An antibody Fv against a Nonomuraea DUF742 protein

A glutamate on a helix, sitting right after a proline, was the landmark of this site on a DUF742 domain-containing protein from Nonomuraea. The binder was an antibody Fv, numbered here sequentially along each chain. Every structure and every effect on binding described below came from computation, and none from experiment.

Target sequence: MATVRAIGDPPGELGPEQQLILRAAREPISLADLAVELDLPVGVVRVLLGDMRDHGLISVTSPSAGGARSNERILKEVINGLRAL

Starting Fv: VH: DVQLQESGPSLVKPSQTLSLTCSVTGDSITEGVWSWIRKFPGNRLEYMGYVDYEDRRNYNPSLKSRISITRDTSKNQYYLDLNSVTTEDTATYYCANYLGNYWGQGTLVTVSA VL: DIVLTQSPATLSVTPGNSVSLSCRASQSISIYLHWYQQKSHESPRLLIKYDSILESGIPSRFRGRGRGTRFRLSINSVETEDFGMYFCQQSLRGPLTFGGGTKLEIK

The two are predicted to dock like this:
């Protein structure tokens, strides 16, 4: 299960969702728990986080023992499961 | 259920401060994000700003020298102060939670000499 | 500021027909786009959040689609209760901004 953690303090004029996400992820939090906190579907939260990760605002830690290929495979399986919902 | 209600004057003279109160029942303002939004004649909406659960304020830059949004958690109320009003501030003012699930009924404020 | 441009300004439709309303952003806002309805003499009402999530209590004939800069609100088989103003709003960056609105009226 992927864990989300904020990277440092937010830069200036972020919107309220991104600011709330960074506050909720000050300590590491699972994607599932974050979705509950935000009261949003996990698939939607994944998209919101993807934009934040791509801009360096958060990090995502996978519970995989392997390298980047292993982490990518596990993430694909999680994403496919969310789409089946 | 959560209800929001605006209160304050319906007529304000130019150069004065417009002060409005939003009273919230059915939920606590200590959590969440609480906003002021206004609708001008001609159906244009403007997001004025908000106050969040850490008492942080975010204001529309077009209003930033004139606007203040504050809260009183003991009364479960939050407030709008808009200084130095002109006739261009004539609008219907709404309080609302973030993402607008709950809105007050709106209050028309006319700025006229 | 992120400018949201809604089109058309007015859309006339016979009840039972379907319509699509457009909202375009001046820069990418990903899925941080929300749709509101405002009927005469009422406060705005949230219909759809984050592009596609239908708010509780909103009929399933409303559907949002889009990402980035181009968004649409569809109303399948318009009912008489649907006439009024429709606004999009972005929340990616401050200041939060609304589109200019589309008036949906009976033909």
């Amino acid at each position: 299960m992927a864990t989300v953690r904020a990277i440092g303090d937010p830069p200036g004029e972020l919107g309220p969702e991104q600011q709330l996400i960074l506050r909720a992820a000050r300590e590491p939090i699972s994607l599932a728990d974050l979705a509950v906190e935000l009261d949003l579907p996990v698939g939607v939260v994944r998209v919101l986080l993807g934009d934040m990760r791509d801009h360096g605002l958060i990090s995502v830690t996978s519970p995989s023992a392997g390298g980047a290929r292993s982490n990518e495979r596990i993430l694909k399986e999680v994403i496919n499961g969310l789409r089946a919902l | 259920d959560v209800q929001l209600q605006e209160s304050g004057p319906s007529l304000v003279k130019p150069s004065q401060t417009l002060s409005l109160t939003c009273s919230v029942t059915g939920d606590s303002i200590t959590e969440g994000v609480w906003s002021w939004i206004r609708k001008f004649p001609g159906n244009r909406l403007e997001y004025m700003g908000y106050v969040d659960y850490e008492d942080r304020r975010n204001y529309n830059p077009s209003l930033k020298s004139r606007i203040s949004i504050t809260r009183d958690t003991s009364k479960n109320q939050y407030y709008l102060d808009l200084n130095s009003v002109t006739t261009e501030d004539t609008a219907t003012y709404y309080c609302a939670n973030y993402l607008g699930n709950y809105w007050g009924q709106g209050t028309l404020v006319t700025v006229s000499a | 500021d992120i400018v949201l441009t809604q089109s058309p300004a007015t859309l006339s439709v016979t009840p039972g027909n379907s319509v699509s309303l457009s909202c375009r952003a001046s820069q990418s806002i990903s899925i941080y786009l929300h749709w509101y309805q405002q009927k005469s003499h009422e406060s705005p009402r949230l219909l759809i959040k984050y592009d596609s999530i239908l708010e509780s209590g909103i009929p399933s004939r409303f559907r949002g689609r889009g990402r980035g800069t181009r968004f649409r609100l569809s109303i399948n088989s318009v009912e008489t209760e649907d006439f009024g103003m429709y606004f999009c709003q972005q929340s990616l960056r401050g200041p939060l901004t609304f589109g200019g609105g589309t008036k949906l009226e009976i033909k």

That glutamate was target E17, hydrogen-bonded at the outset by heavy-chain Y98 and light-chain H34, Y50 and S91. On the target, the E13 to G15 loop led into P16, and nearby lay a hydrophobic patch of L40, P41, V44, V47 and L48. Each step was compared with the parent sequence, meaning the best design up to that point.

Now, when it came to step 1, light-chain Y50E/I53T, predicted binding got much worse. In CDR-L2, Y50 had hydrogen-bonded to target E17 and lain against L40, V44 and L48, while I53 covered P41 and V44. The variant could not be placed reliably, but putting an acid beside E17 while stripping away hydrophobic surface was a plausible cause. The parent sequence stayed.

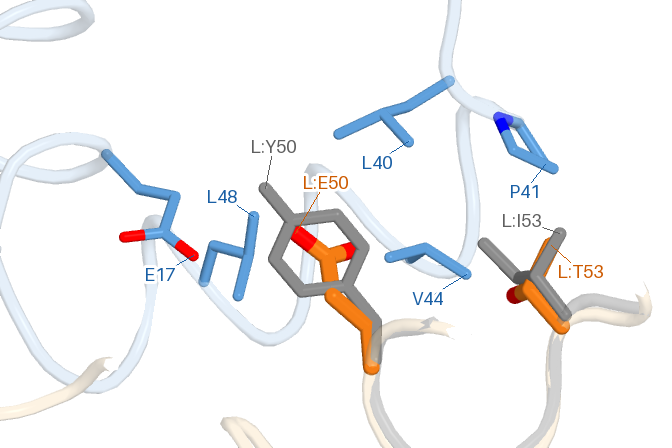
Light-chain Y50E/I53T overlaid on the earlier pose near target E17, L40, P41, V44 and L48, with old side chains gray, new ones orange and target residues blue. Dashes in these pictures mark polar contacts in a single prediction; a bond that most other predictions lack is treated as absent in the text.

Step 2, heavy-chain Y50K with light-chain I31F: probable severe impairment of binding, so neither was kept. Heavy-chain Y50 in CDR-H2 had rested on target P16, and I31 in CDR-L1 on V44, V47 and L48. No trustworthy pose emerged. Lysine may have been a poor partner for the proline ring, or phenylalanine too bulky for the patch.

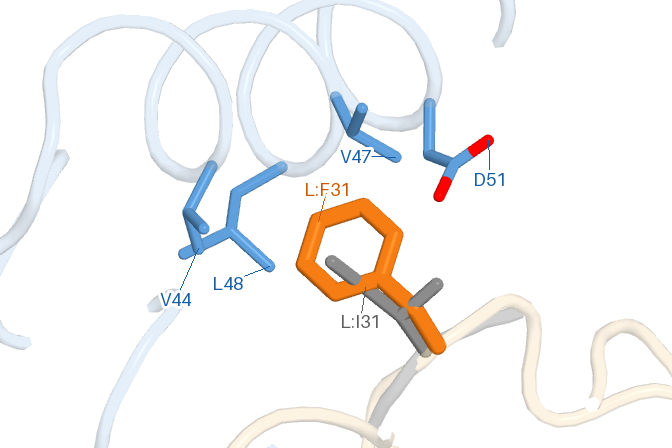
Light-chain I31F overlaid on the earlier pose near target V44, V47, L48 and D51.

The way I read the prediction, step 3, light-chain Y50K/L96Y, was a large loss for binding, and it was dropped. Lysine might in principle have paired with target E17, but it gave up the ring that covered the neighboring hydrophobic residues. Tyrosine may also have crowded P16, which L96 in CDR-L3 had touched. The model left the arrangement uncertain.

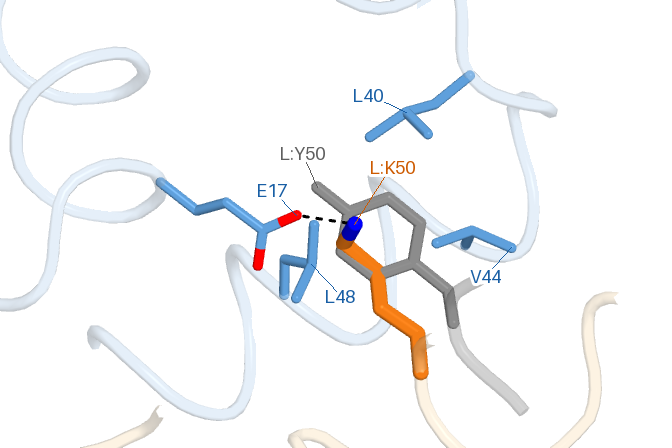
Light-chain Y50K near target E17, L40, V44 and L48.

In step 4, the light-chain I31S/R93K variant was expected to lose affinity and was set aside. R93 had only grazed target E13, L14 and G15, and lysine preserved its charge. Although no dependable pose was found, I suspected the small, polar serine, which could hardly replace I31 against V44, V47 and L48.

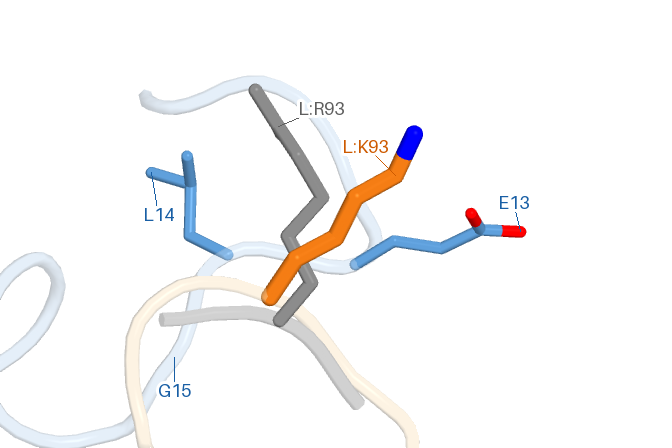
Light-chain R93K near target E13, L14 and G15.

The step 5 binder, bearing light-chain Y32R/L96N, underperformed the parent sequence in the model and was discarded. Y32 in CDR-L1 had pressed against target E17, Q18 and L48 and hydrogen-bonded to Q18, while L96 met P16. Both substitutions put polar groups where nonpolar surface had been useful, a possible explanation given that the new contacts were unresolved.

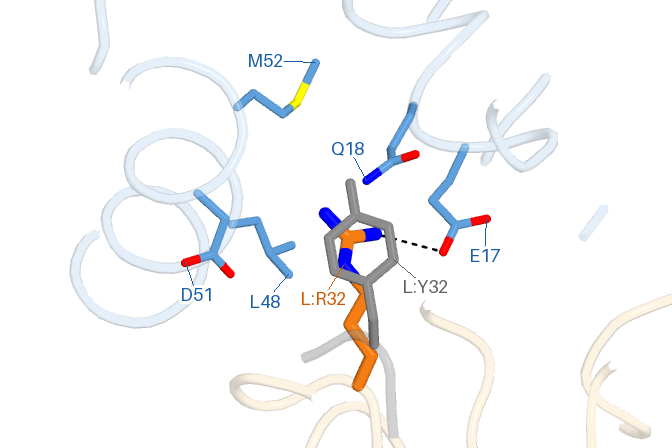
Light-chain Y32R near target E17, Q18, L48 and D51.

With light-chain L92N/G94Y in place at step 6, the target was predicted to be engaged far better. Both CDR-L3 positions kept their backbone hydrogen bonds, 92 to target G15 and 94 to E13. N92 added hydrogen bonding to Q18, and Y94 lay along E13, L14, G15 and P16, where glycine had offered no side chain. Elsewhere, heavy-chain R56 settled against target R23 and light-chain S30 against D51, while light-chain Y50 left L48. The gain probably came from building on an existing backbone pairing, though the two shares could not be separated. This became the parent sequence.

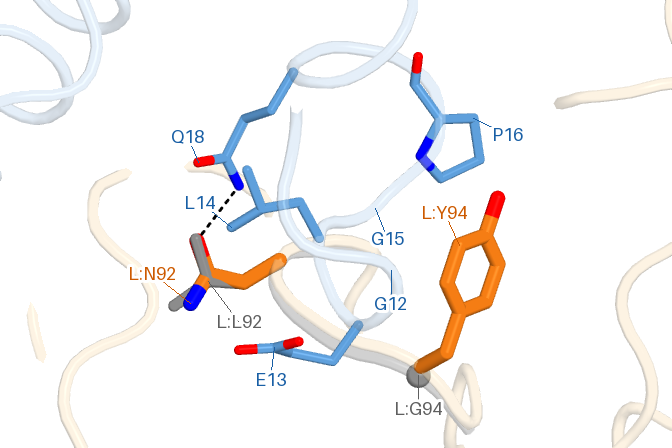
Light-chain L92N/G94Y near target E13, L14, G15, P16 and Q18.

When it came to step 7, light-chain S30Y/Y32P, computed binding got worse, and the pair was not kept. Y30 touched target D51 as serine had, but P32 reached only L48, giving up E17 and Q18. Light-chain I31 gained contact with V44, while S91 lost its hydrogen bond to E17. The thinner cover around that glutamate likely mattered.

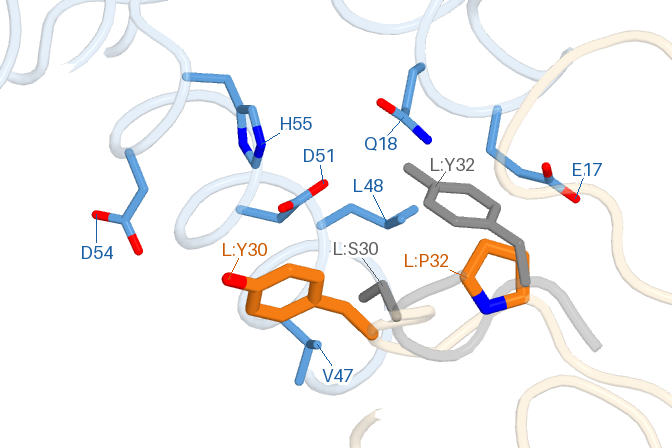
Light-chain S30Y/Y32P near target E17, Q18, L48 and D51.

Step 8, heavy-chain Y98F with light-chain S30G: a probable steep drop in binding, leaving the parent sequence in place. Y98 in CDR-H3 had contacted target P16 and E17, and phenylalanine lacked its hydroxyl for bonding to E17. Glycine removed the side chain facing D51 and may have loosened CDR-L1. Without a credible pose, I could not assign the loss to either.

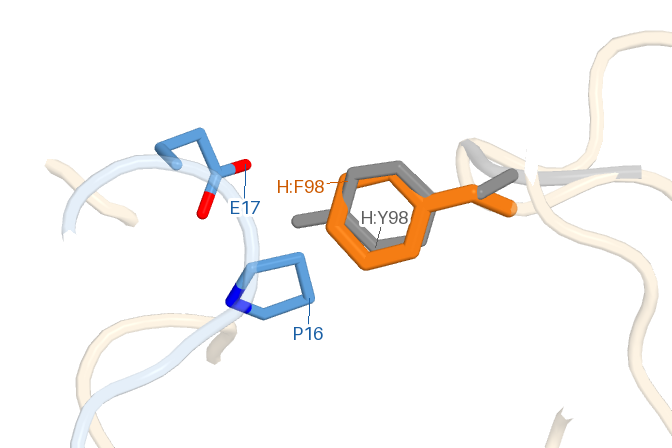
Heavy-chain Y98F overlaid on the earlier pose near target P16 and E17.

As I saw it, step 9, light-chain S30G/Y50R, was a heavy predicted loss, and it too was dropped. The model found no convincing placement. Arginine replaced the tyrosine against target E17 and L40, so charges of both signs had now fared badly there, always alongside another substitution. S30G, again removing the side chain next to D51, was also a suspect.

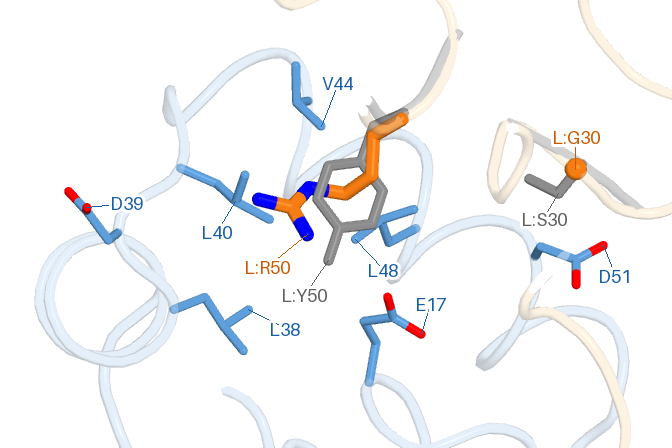
Light-chain S30G/Y50R overlaid on the earlier pose near target E17, L40, V44 and D51.

The step 10 variant, heavy-chain Y50K with light-chain S91N, was expected to lose a great deal of affinity and was not retained. Heavy-chain Y50 by then only brushed target P16, whereas S91 in CDR-L3 hydrogen-bonded to E17. Asparagine may have been too long for that spot, but the pose was uncertain and Y50K had accompanied a large loss before.

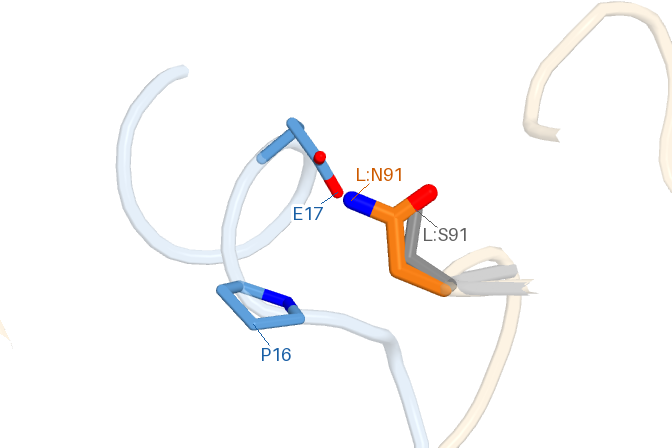
Light-chain S91N overlaid on the earlier pose near target P16 and E17.

In step 11, the binder bearing heavy-chain R56Q and light-chain S91Y fell far short of the parent sequence in the prediction and was rejected. Glutamine removed a positive charge in CDR-H2 close to target R23, which seemed unlikely to hurt. No reliable complex was obtained, but a tyrosine in place of the small serine bonded to E17 suggested crowding.

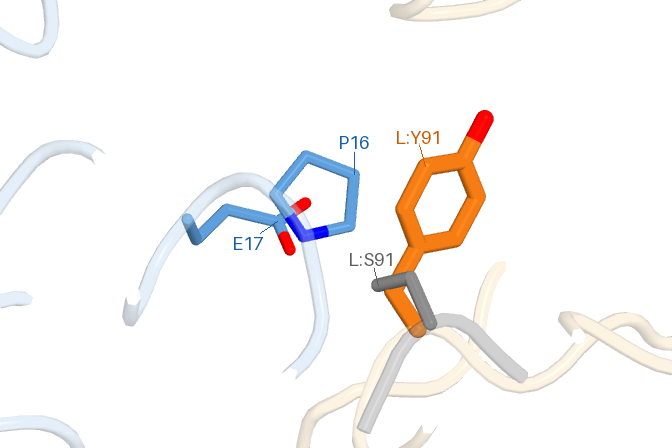
Light-chain S91Y overlaid on the earlier pose near target P16 and E17.

With heavy-chain I29V and light-chain Y32L in place at step 12, modelled engagement of the target was better, and this became the parent sequence. Heavy-chain position 29 in CDR-H1 had no lasting target contact before or after. L32 met target E17, Q18 and L48, just as tyrosine had, so the contacts did not explain the gain. Leucine may have fitted more comfortably, or V29 may have acted indirectly.

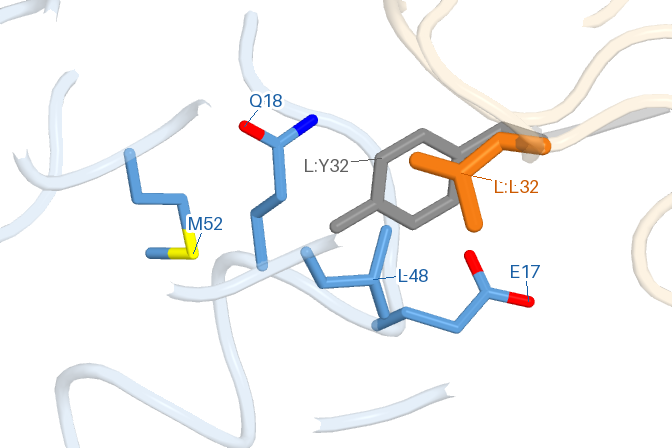
Light-chain Y32L near target E17, Q18 and L48.

When it came to step 13, heavy-chain Y98K with light-chain I53Y, predicted binding stayed about where it was, and so did the parent sequence. K98 let go of target P16 and E17, while Y53 kept P41 and V44. Light-chain S91 picked up P16, as S30 lost its packing on D51 and Y94 on E13. The hydrogen bond from Y98 therefore looked dispensable here, unless Y53 compensated.

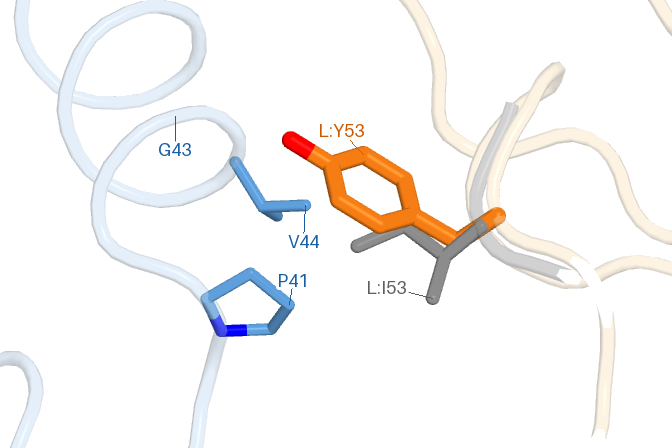
Light-chain I53Y near target P41, G43 and V44.

Step 14, heavy-chain R56G with light-chain I31L: a probable wash for binding, and not adopted. Glycine removed the like charge near target R23, and L31 held V44 and V47 but not L48. Either both mattered little or they offset each other. The tolerated loss of R56 pointed further toward S91Y as the trouble in step 11.

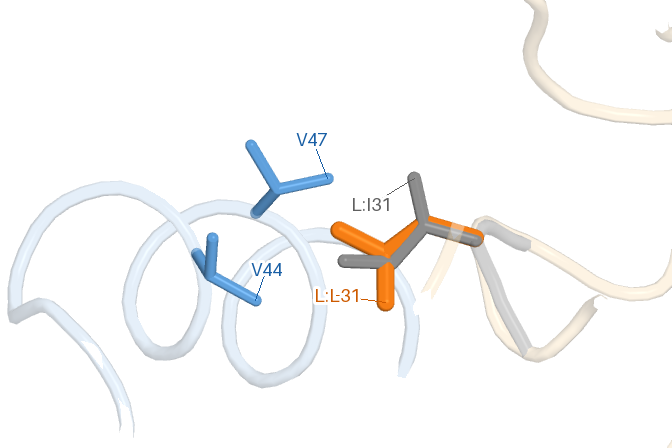
Light-chain I31L near target V44 and V47, with the earlier binder overlaid on the new pose.

The way I read it, step 15, heavy-chain Y98V with light-chain N92Y, was a predicted non-event for binding and was not carried forward. V98 kept target P16 but lost E17. Y92 preserved the backbone hydrogen bonds with G15 and Q18 and leaned on Q18. Light-chain S91 gained P16, and framework R67 lost its packing on V47. Another tolerated replacement of Y98 cast more suspicion on S30G in step 8.

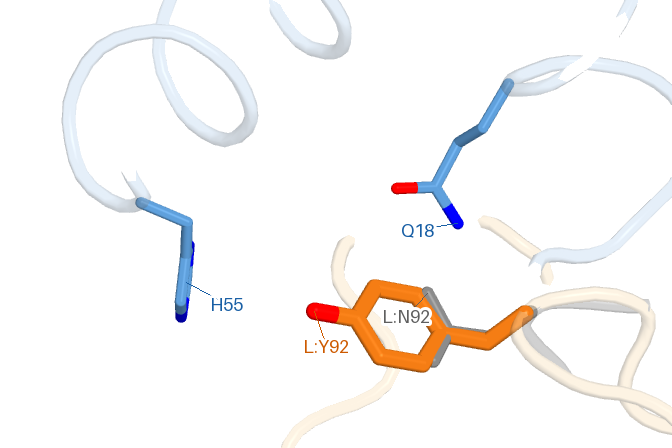
Light-chain N92Y near target Q18 and H55.

The best design overall came from step 12, carrying heavy-chain I29V and light-chain Y32L/L92N/G94Y. It was predicted to bind far better than the start, with a confidently modelled interface.

Final Fv: VH: DVQLQESGPSLVKPSQTLSLTCSVTGDSVTEGVWSWIRKFPGNRLEYMGYVDYEDRRNYNPSLKSRISITRDTSKNQYYLDLNSVTTEDTATYYCANYLGNYWGQGTLVTVSA VL: DIVLTQSPATLSVTPGNSVSLSCRASQSISILLHWYQQKSHESPRLLIKYDSILESGIPSRFRGRGRGTRFRLSINSVETEDFGMYFCQQSNRYPLTFGGGTKLEIK

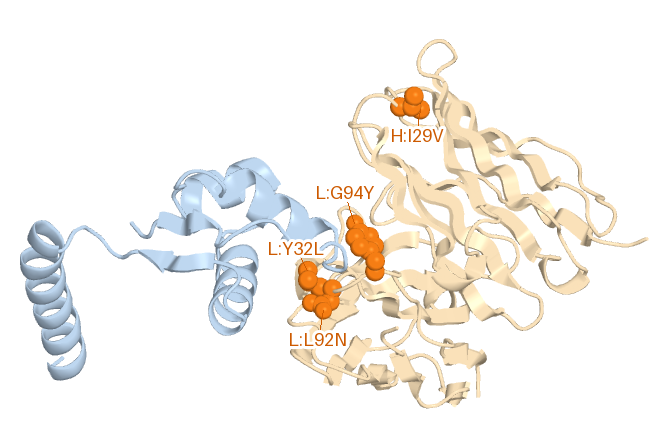
The whole final complex, with the target pale blue, the binder pale orange and side chains that differ from the start as orange spheres.

The predictions favored an interface carried mostly by the light chain. Target E17 was best served by neutral hydrogen-bond partners, tyrosine at light-chain 50 and a small serine at 91. The target's E13 to Q18 stretch suited backbone pairing with CDR-L3, with tyrosine at 94 and asparagine or tyrosine at 92. The hydrophobic patch called for isoleucine or leucine at light-chain 31, leucine at 32, and isoleucine or tyrosine at 53. At the edges of the final model, light-chain R93 formed a salt bridge with target E13, and R67 and S30 engaged D51. Heavy-chain 56 and 98 looked more forgiving.

Since all substitutions came in pairs, the warnings were inferences. The predictions disfavored a charge at light-chain 50, lysine at heavy-chain 50, and, in the light chain, a larger residue at 91, glycine at 30, serine or phenylalanine at 31, arginine or proline at 32, and tyrosine or asparagine in place of L96.